The target is a DUF3426 domain-containing protein from Gammaproteobacteria.

Target sequence: LSCTEIEKLKVRKIDANHTQFSGILLNQNDKSIELPNLKLIFATEPDKTEEIILTPQQYLVENLRDIQRIPSNTPFRFQFELNKSKKRLVNYRLEIVHP

Starting nanobody, numbered sequentially along the chain: EVQLVESGGGLVQAGGSLRLSCAASGFTFSSAYMTWYRQAPGKEREWVAAISTRGSTDYADSVKGRFTISRDNSKNTVYLQMNSLKPEDTAVYYCNVIIPDPPLDNYGYWGQGTQVTVSS

Predicted starting complex, target first:
Amino acid sequence: LSCTEIEKLKVRKIDANHTQFSGILLNQNDKSIELPNLKLIFATEPDKTEEIILTPQQYLVENLRDIQRIPSNTPFRFQFELNKSKKRLVNYRLEIVHP
Amino acid sequence: EVQLVESGGGLVQAGGSLRLSCAASGFTFSSAYMTWYRQAPGKEREWVAAISTRGSTDYADSVKGRFTISRDNSKNTVYLQMNSLKPEDTAVYYCNVIIPDPPLDNYGYWGQGTQVTVSS
Repeated sequence: LSCTEIEKLKVRKIDANHTQFSGILLNQNDKSIELPNLKLIFATEPDKTEEIILTPQQYLVENLRDIQRIPSNTPFRFQFELNKSKKRLVNYRLEIVHP
Repeated sequence: EVQLVESGGGLVQAGGSLRLSCAASGFTFSSAYMTWYRQAPGKEREWVAAISTRGSTDYADSVKGRFTISRDNSKNTVYLQMNSLKPEDTAVYYCNVIIPDPPLDNYGYWGQGTQVTVSS
């Protein structure tokens, strides 16, 4: 479980209200794992931290719909959008929520 | 073009056995993690079993001890041996592969499926 990591995180402003996060979940275990929730921790101002939980239904890209487990040692892409008006992110961190 | 073609489904009585095959083409099979899923009428697809490039296997709890996944890289084929079949195993069985495509995209490919029907 600690052998699953987020890699190649990319953050891109799509429009005034939407920021796209994408990257790879890499499961380094010998067997597949259940799709985890992700937690985005972010701020638009230095002292104002917010958290949101992303479920698989929210981060699975269209061509991975219906997938229920992360394959062993196969780069597994995720993507989601943060709908937050106007402000550029001051900082952010994305974590895997372990059961 | 990536293609996955399942075969070996059919009608079988409870307690019986079937062996499913998934013939693969259009990608480097020996480098691919292969998965079987199934879908019963009116339900979402359910993960069943998987086999890694190194041959490590994994199974859903509902099929452990009854199903065996295997692969033959020389034939680009993955198999699912299903023993001690139960009516709740009735479903369309799908072969699945996830192929990384640079720069970070993944494409999930599915076969057409093969129907398995287990009668009481």

All structures here are computed, and every statement about binding rests on a prediction rather than a measurement.

## Candidate 1: three CDR3 positions

The nanobody mutations L104->N, N106->T and Y107->L together improve predicted binding. N104 only grazes target K8 and I24, where leucine rested. T106 keeps the hydrogen bond to the backbone of target P75 but loses asparagine's bonds to target N63 and R77. L107 lies against target N63 as tyrosine did, and binder G108 gains a backbone hydrogen bond to that residue. No single mutation can be credited, and all are carried forward in the running best.

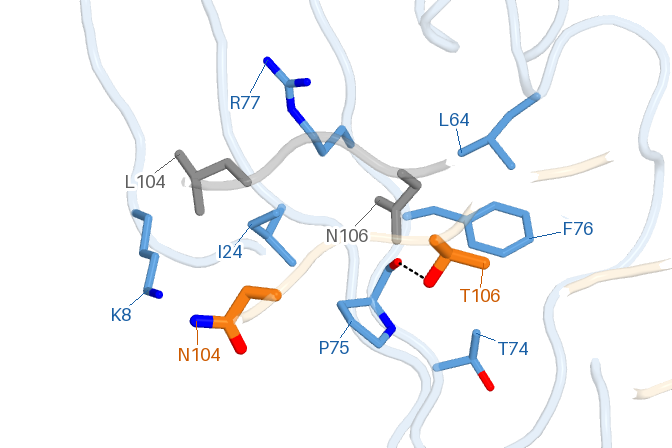
N106->T and L104->N near target K8, I24, P75 and F76, with old side chains gray, new ones orange and target residues blue. Dashes in these pictures mark polar contacts in a single prediction; the text counts only contacts that most of the models share.

## Candidate 2: positions 106 and 108

T106->L with G108->K is strongly disfavored by the calculation, which finds no reliable placement for the nanobody. In the running best, T106 sits against target T74 and F76, and G108 bonds through its backbone to target N63. The larger side chains may crowd this part of CDR3, though either could be responsible.

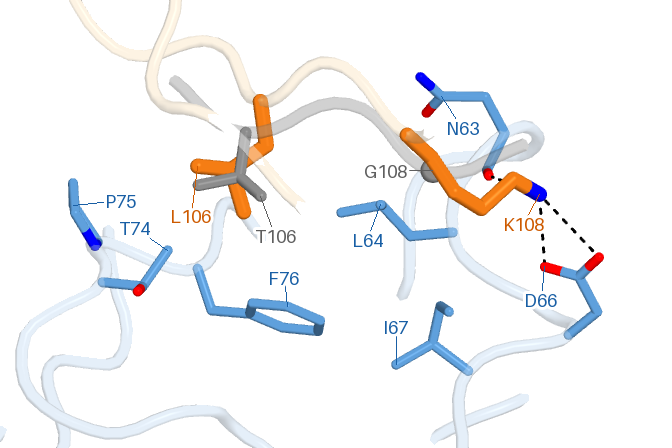
T106->L and G108->K beside target N63, T74, P75 and F76.

## Candidate 3: positions 33, 96 and 104

Combining Y33->R in CDR1 with N96->F and N104->E in CDR3 sharply reduces predicted binding. Y33 had rested on target P71, while both asparagines made only glancing contacts, N96 with target I67. The modelled complex is too uncertain to show whether the new charges or the added bulk are at fault. The running best stands.

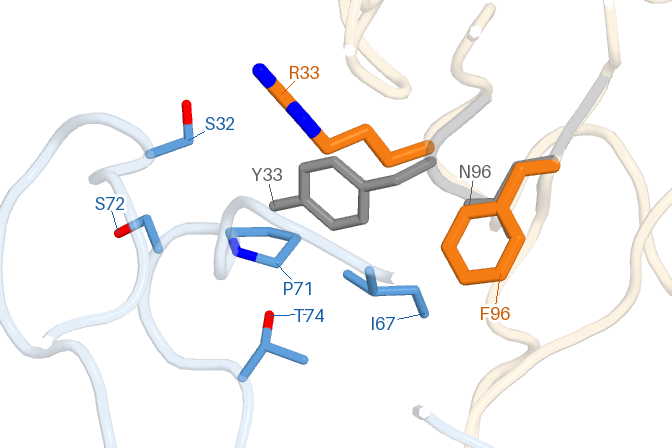
Y33->R and N96->F laid onto the earlier pose, near target S32, I67 and P71.

## Candidate 4: the base of CDR3

With N96->H alone, predicted binding is greatly reduced. Histidine presses against target I67, which asparagine only brushed, but binder T106 loses contact with target T74 and F76. A ring at the base of the loop may shift residues farther along it, so a closer local fit need not help the whole interface. N96 stays.

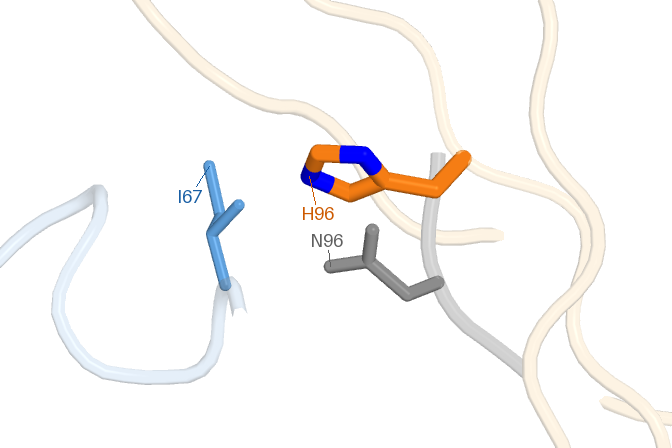
N96->H next to target I67.

## Candidate 5: positions 107 and 108

The pair L107->N and G108->R is disfavored by the calculation. Arginine forms a salt bridge with target D66, lies along target L64 and I67, and hydrogen bonds to the backbone of target N63. However, N107 largely withdraws from target N63, and binder D105 loses its salt bridge to target R77. The losses appear to outweigh the gains, and neither mutation is kept.

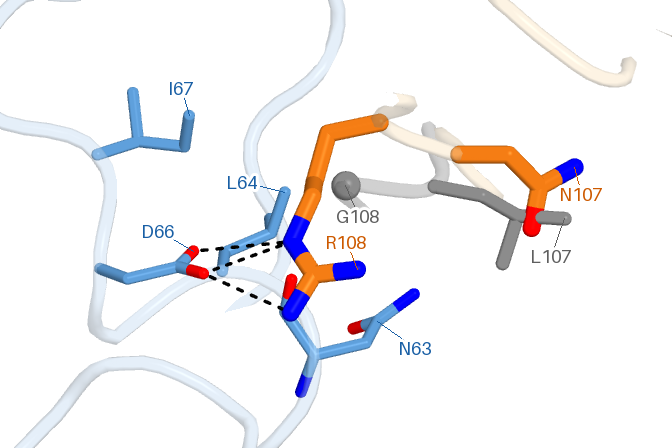
G108->R and L107->N with target N63, L64, D66 and I67.

## Candidate 6: position 98

I98->K brings a large reduction in predicted binding and leaves no trustworthy model of the complex. Isoleucine nestles among target I67, P71 and F76, a nonpolar patch. Lysine would probably have to shed water from its charged tip there without a compensating partner. The running best retains I98.

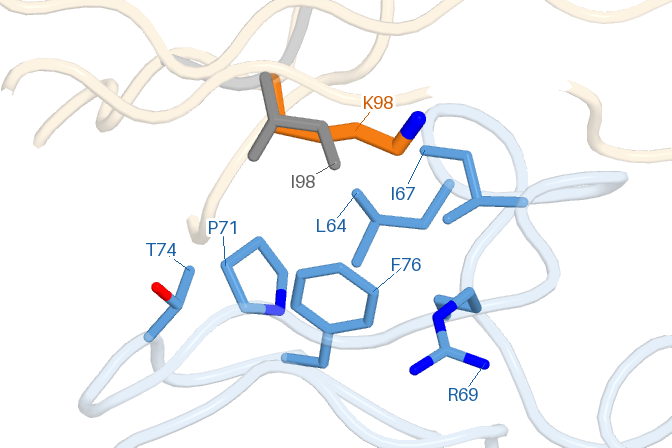
I98->K laid onto the earlier pose, among target L64, I67, P71 and F76.

## Candidate 7: positions 33, 105 and 107

Predicted binding is reduced when Y33->F in CDR1 joins D105->L and L107->H in CDR3. F33 adds contact with target S32 and S72, but leucine cannot reproduce the salt bridge from D105 to target R77, and H107 only skims target N63. Binder T106 also leaves target T74 and F76. The weakened CDR3 contacts are a plausible cause, and the set is dropped.

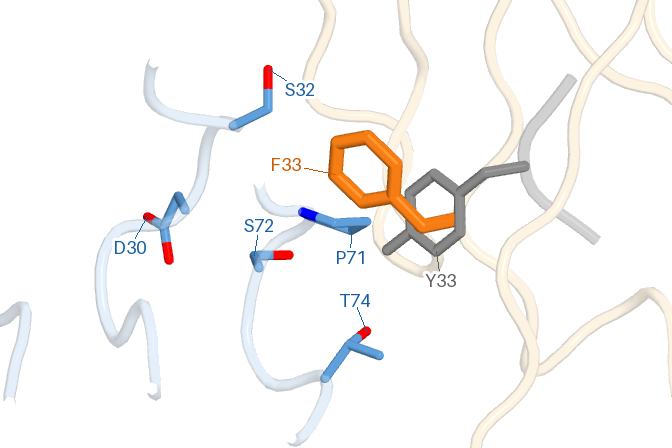
Y33->F near target S32, P71 and S72.

## Candidate 8: position 33

The single CDR1 mutation Y33->D is favored by the calculation. Aspartate preserves the contact with target P71 and adds hydrogen bonds to both the side chain and backbone of target S72. A short acceptor seems to suit this polar loop better than an aromatic ring does. CDR3 adjusts too, with binder T106 bonding to the backbone of target R77. This becomes the running best.

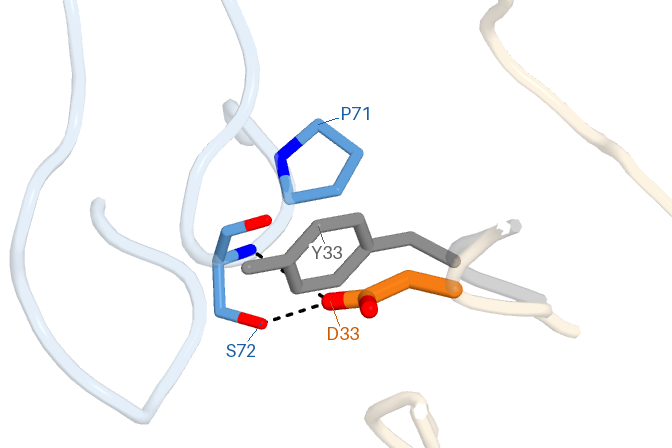
Y33->D at target P71 and S72, with the old binder laid onto the new pose.

## Candidate 9: position 56

S56->Q in CDR2 leaves predicted binding essentially unchanged. Serine hydrogen bonds to the backbone of target D30, whereas glutamine only brushes target D30 and K31. The lost bond is probably worth little at this edge of the interface, where water can replace it. The running best keeps serine.

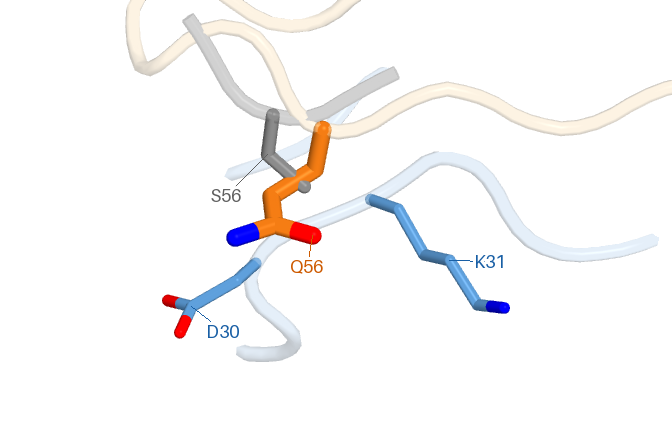
S56->Q beside target D30 and K31.

## Candidate 10: positions 104 and 106

N104->L together with T106->G improves predicted binding. The restored leucine makes little contact, and glycine gives up threonine's packing against target L64, F76 and R77 as well as its hydrogen bonds. In exchange, binder D105 bonds through its backbone to target R77, and binder L107 settles against the same residue. Glycine's flexibility may permit this rearrangement, although its effect is not isolated. Both mutations enter the running best.

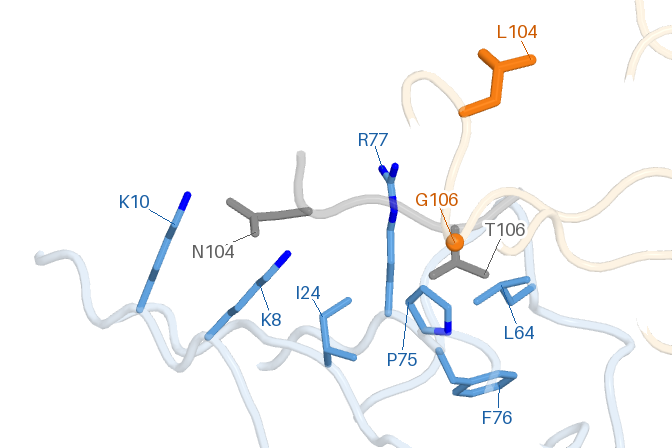
T106->G and N104->L near target I24, L64, P75, F76 and R77.

## Candidate 11: positions 33, 54 and 58

The calculation strongly disfavors D33->N in CDR1 combined with R54->W and D58->R in CDR2, and no dependable binding geometry emerges. The CDR2 mutations remove the salt bridges from binder R54 to target D30 and from binder D58 to target R69. R58 would also face a like charge. Spoiled charge pairing is a likely explanation, and none of the mutations is retained.

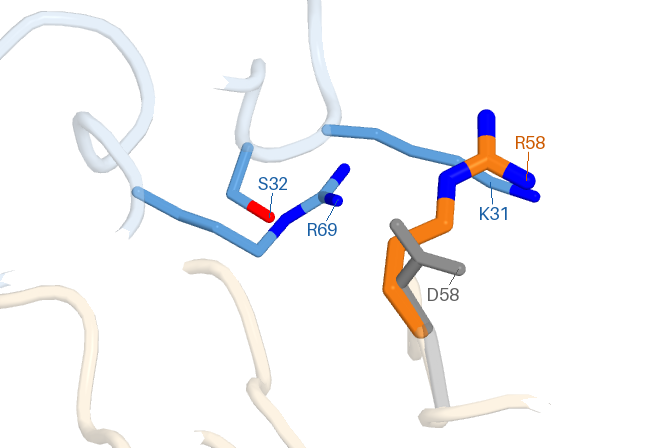
D58->R laid onto the earlier pose, near target K31, S32 and R69.

## Candidate 12: positions 52, 58 and 104

With S52->L and D58->A in CDR2 and L104->F in CDR3, predicted binding is much reduced and the nanobody's position becomes uncertain. Alanine cannot pair with target R69, while larger side chains replace residues that only skimmed target S72 and R77. The lost salt bridge is again a suspect, but so is crowding. The running best is unaltered.

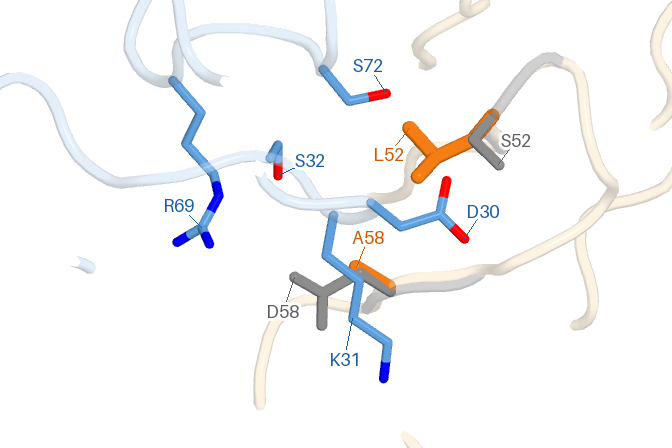
D58->A and S52->L laid onto the earlier pose, near target S32, R69 and S72.

## Candidate 13: position 57

For T57->Q in CDR2, predicted binding is about the same. Threonine and glutamine each make only marginal contact with target K31, so the longer side chain appears to find nothing useful to reach. It is not carried forward.

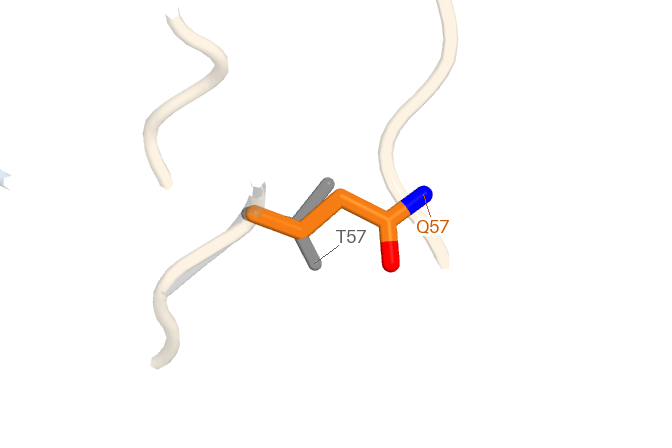
T57->Q, with no target residue close enough to be drawn.

## Candidate 14: positions 33 and 107

D33->N in CDR1 and L107->F in CDR3 reduce predicted binding. Asparagine keeps the hydrogen bonds to target S72 and adds another to target T74, though it packs less closely against S72. Phenylalanine stays on target R77 but leaves target N63. These modest differences do not clearly explain the result, and D33 and L107 remain.

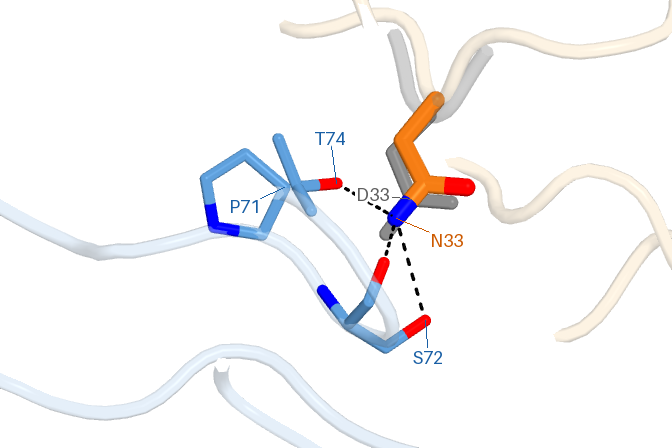
D33->N with target P71, S72 and T74.

## Candidate 15: position 108

G108->F in CDR3 is heavily disfavored by the calculation. The ring lies against target N63 and L64, but the backbone hydrogen bond to N63 disappears. Binder I98 also parts from target I67, and binder L107 from target R77. The rigid ring may wedge the loop away from its backbone partner, and the mutation is discarded.

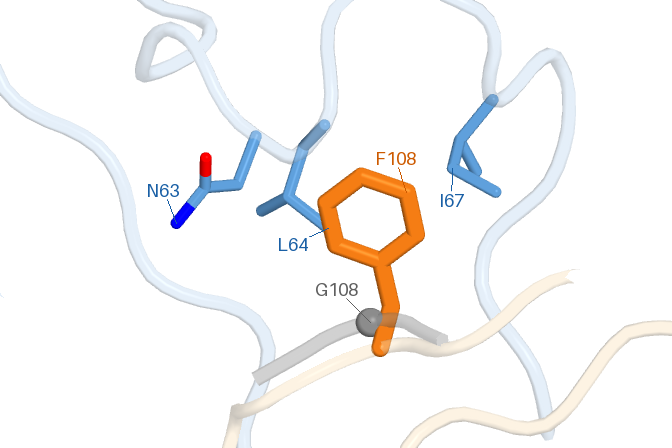
G108->F against target N63, L64 and I67.

## Candidate 16: positions 52, 56 and 100

Introducing S52->G and S56->H in CDR2 with P100->W in CDR3 greatly reduces predicted binding, and no credible complex results. The original residues only graze target S72, K31 and P75, respectively, so lost contacts explain little. Replacing proline with tryptophan could reshape CDR3, but that remains conjecture. The running best holds.

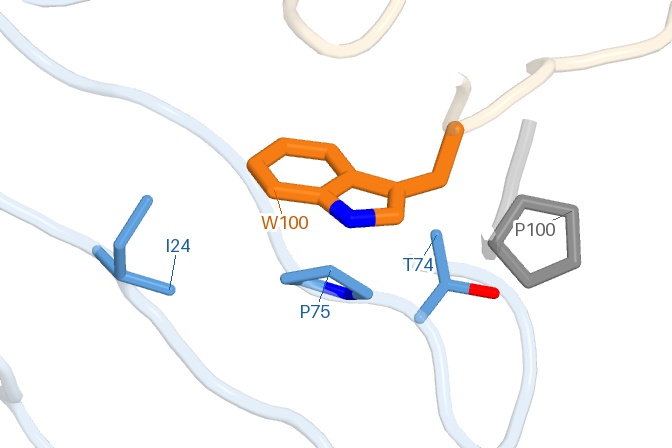
P100->W near target I24, T74 and P75.

## Candidate 17: position 108 again

Predicted binding is practically unchanged by G108->L. Leucine contacts target N63, L64 and I67 while preserving the backbone hydrogen bond to N63. As with phenylalanine, binder I98 and L107 lose their contacts with target I67 and R77, which suggests that the retained bond helps separate the two outcomes. There is room for a side chain here, but with no net gain, glycine stays.

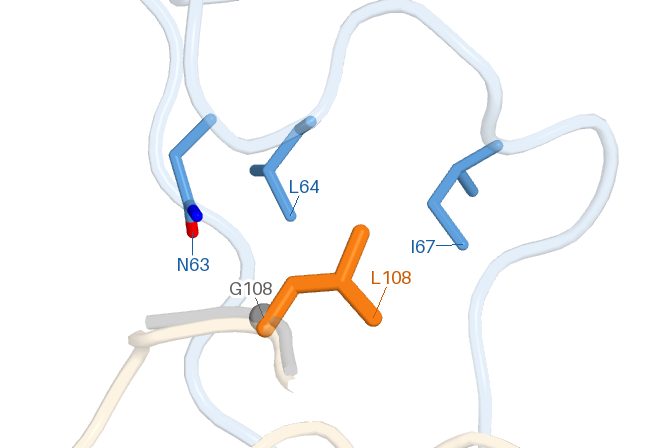
G108->L against target N63, L64 and I67.

## Candidate 18: positions 33 and 106

D33->Y with G106->E is strongly disfavored, and the calculation cannot settle on a convincing arrangement. Tyrosine removes aspartate's hydrogen bonds to target S72, reversing an earlier gain. Yet previous designs accommodated Y33, so glutamate probably contributes by bringing bulk and charge close to target L64 and P75. Neither mutation is adopted.

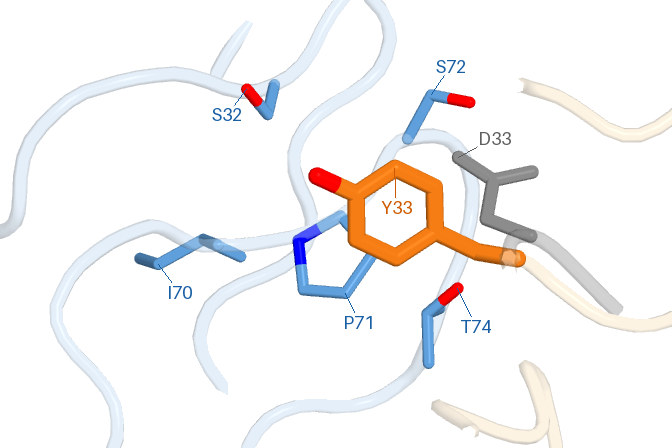
D33->Y laid onto the earlier pose, near target S32, P71 and S72.

## Candidate 19: position 98 again

Shortening the CDR3 side chain with I98->V reduces predicted binding. Valine still meets target T74 and F76 but no longer reaches target L64, I67 or P71. Binder N96 moves against target I67, evidently without making up the difference. This patch seems to need isoleucine's reach as well as its nonpolar character, so I98 is kept.

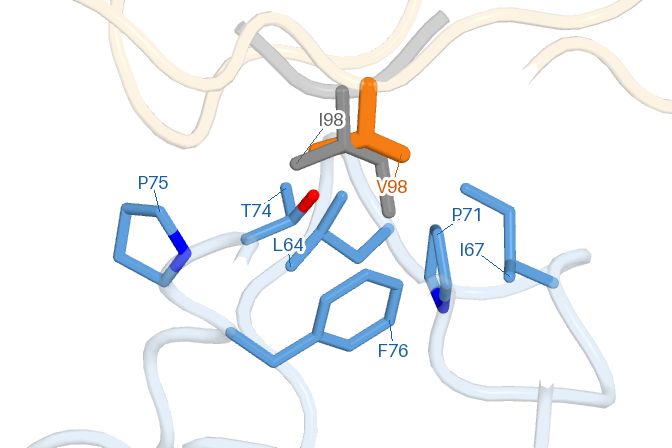
I98->V among target L64, I67, P71, T74 and F76.

## The resulting design

Candidate 10 is the best overall. It differs from the start by Y33->D, N106->G and Y107->L, its predicted binding is greatly improved, and its interface is modelled with confidence.

Final sequence: EVQLVESGGGLVQAGGSLRLSCAASGFTFSSADMTWYRQAPGKEREWVAAISTRGSTDYADSVKGRFTISRDNSKNTVYLQMNSLKPEDTAVYYCNVIIPDPPLDGLGYWGQGTQVTVSS

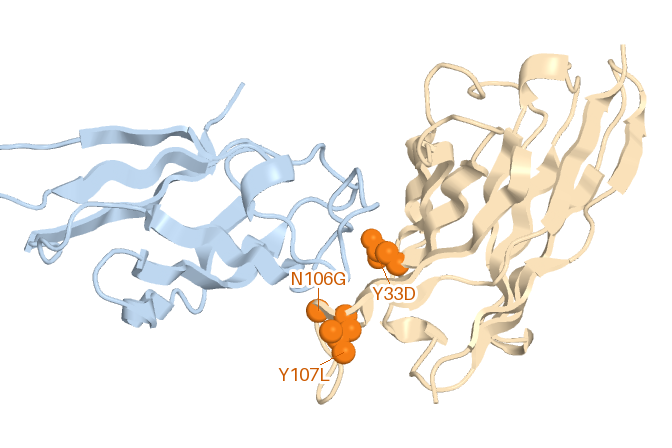
The whole final complex, with the target pale blue, the binder pale orange and side chains that differ from the start as orange spheres.

## What the target asks of a binder

The predictions favor a nonpolar center surrounded by well-placed polar partners. Binder I98 fills the patch formed by target L64, I67, P71, T74 and F76, and neither valine nor lysine replaces it well. Binder D33 supplies a short hydrogen-bonding side chain for target S72. Binder R54 and D58 pair with target D30 and R69, although these charges were changed only alongside other mutations. Framework residues Y37, R45, W47 and W110, never varied, hold the target stretch from D66 to R69.

In CDR3, the calculation favors backbone hydrogen bonds from binder D105 to target R77 and from binder position 108 to target N63, with L107 resting on both partners. The favored combinations have a small residue at 106, and position 108 accepts glycine or leucine. In CDR2, glutamine at 56 or 57 makes little difference.

The predictions argue against charge at 98, rings at 96 or 108 and, less certainly, larger residues at 106 or disruption of the CDR2 salt bridges. An added contact offers little when it displaces those that already seat the loop.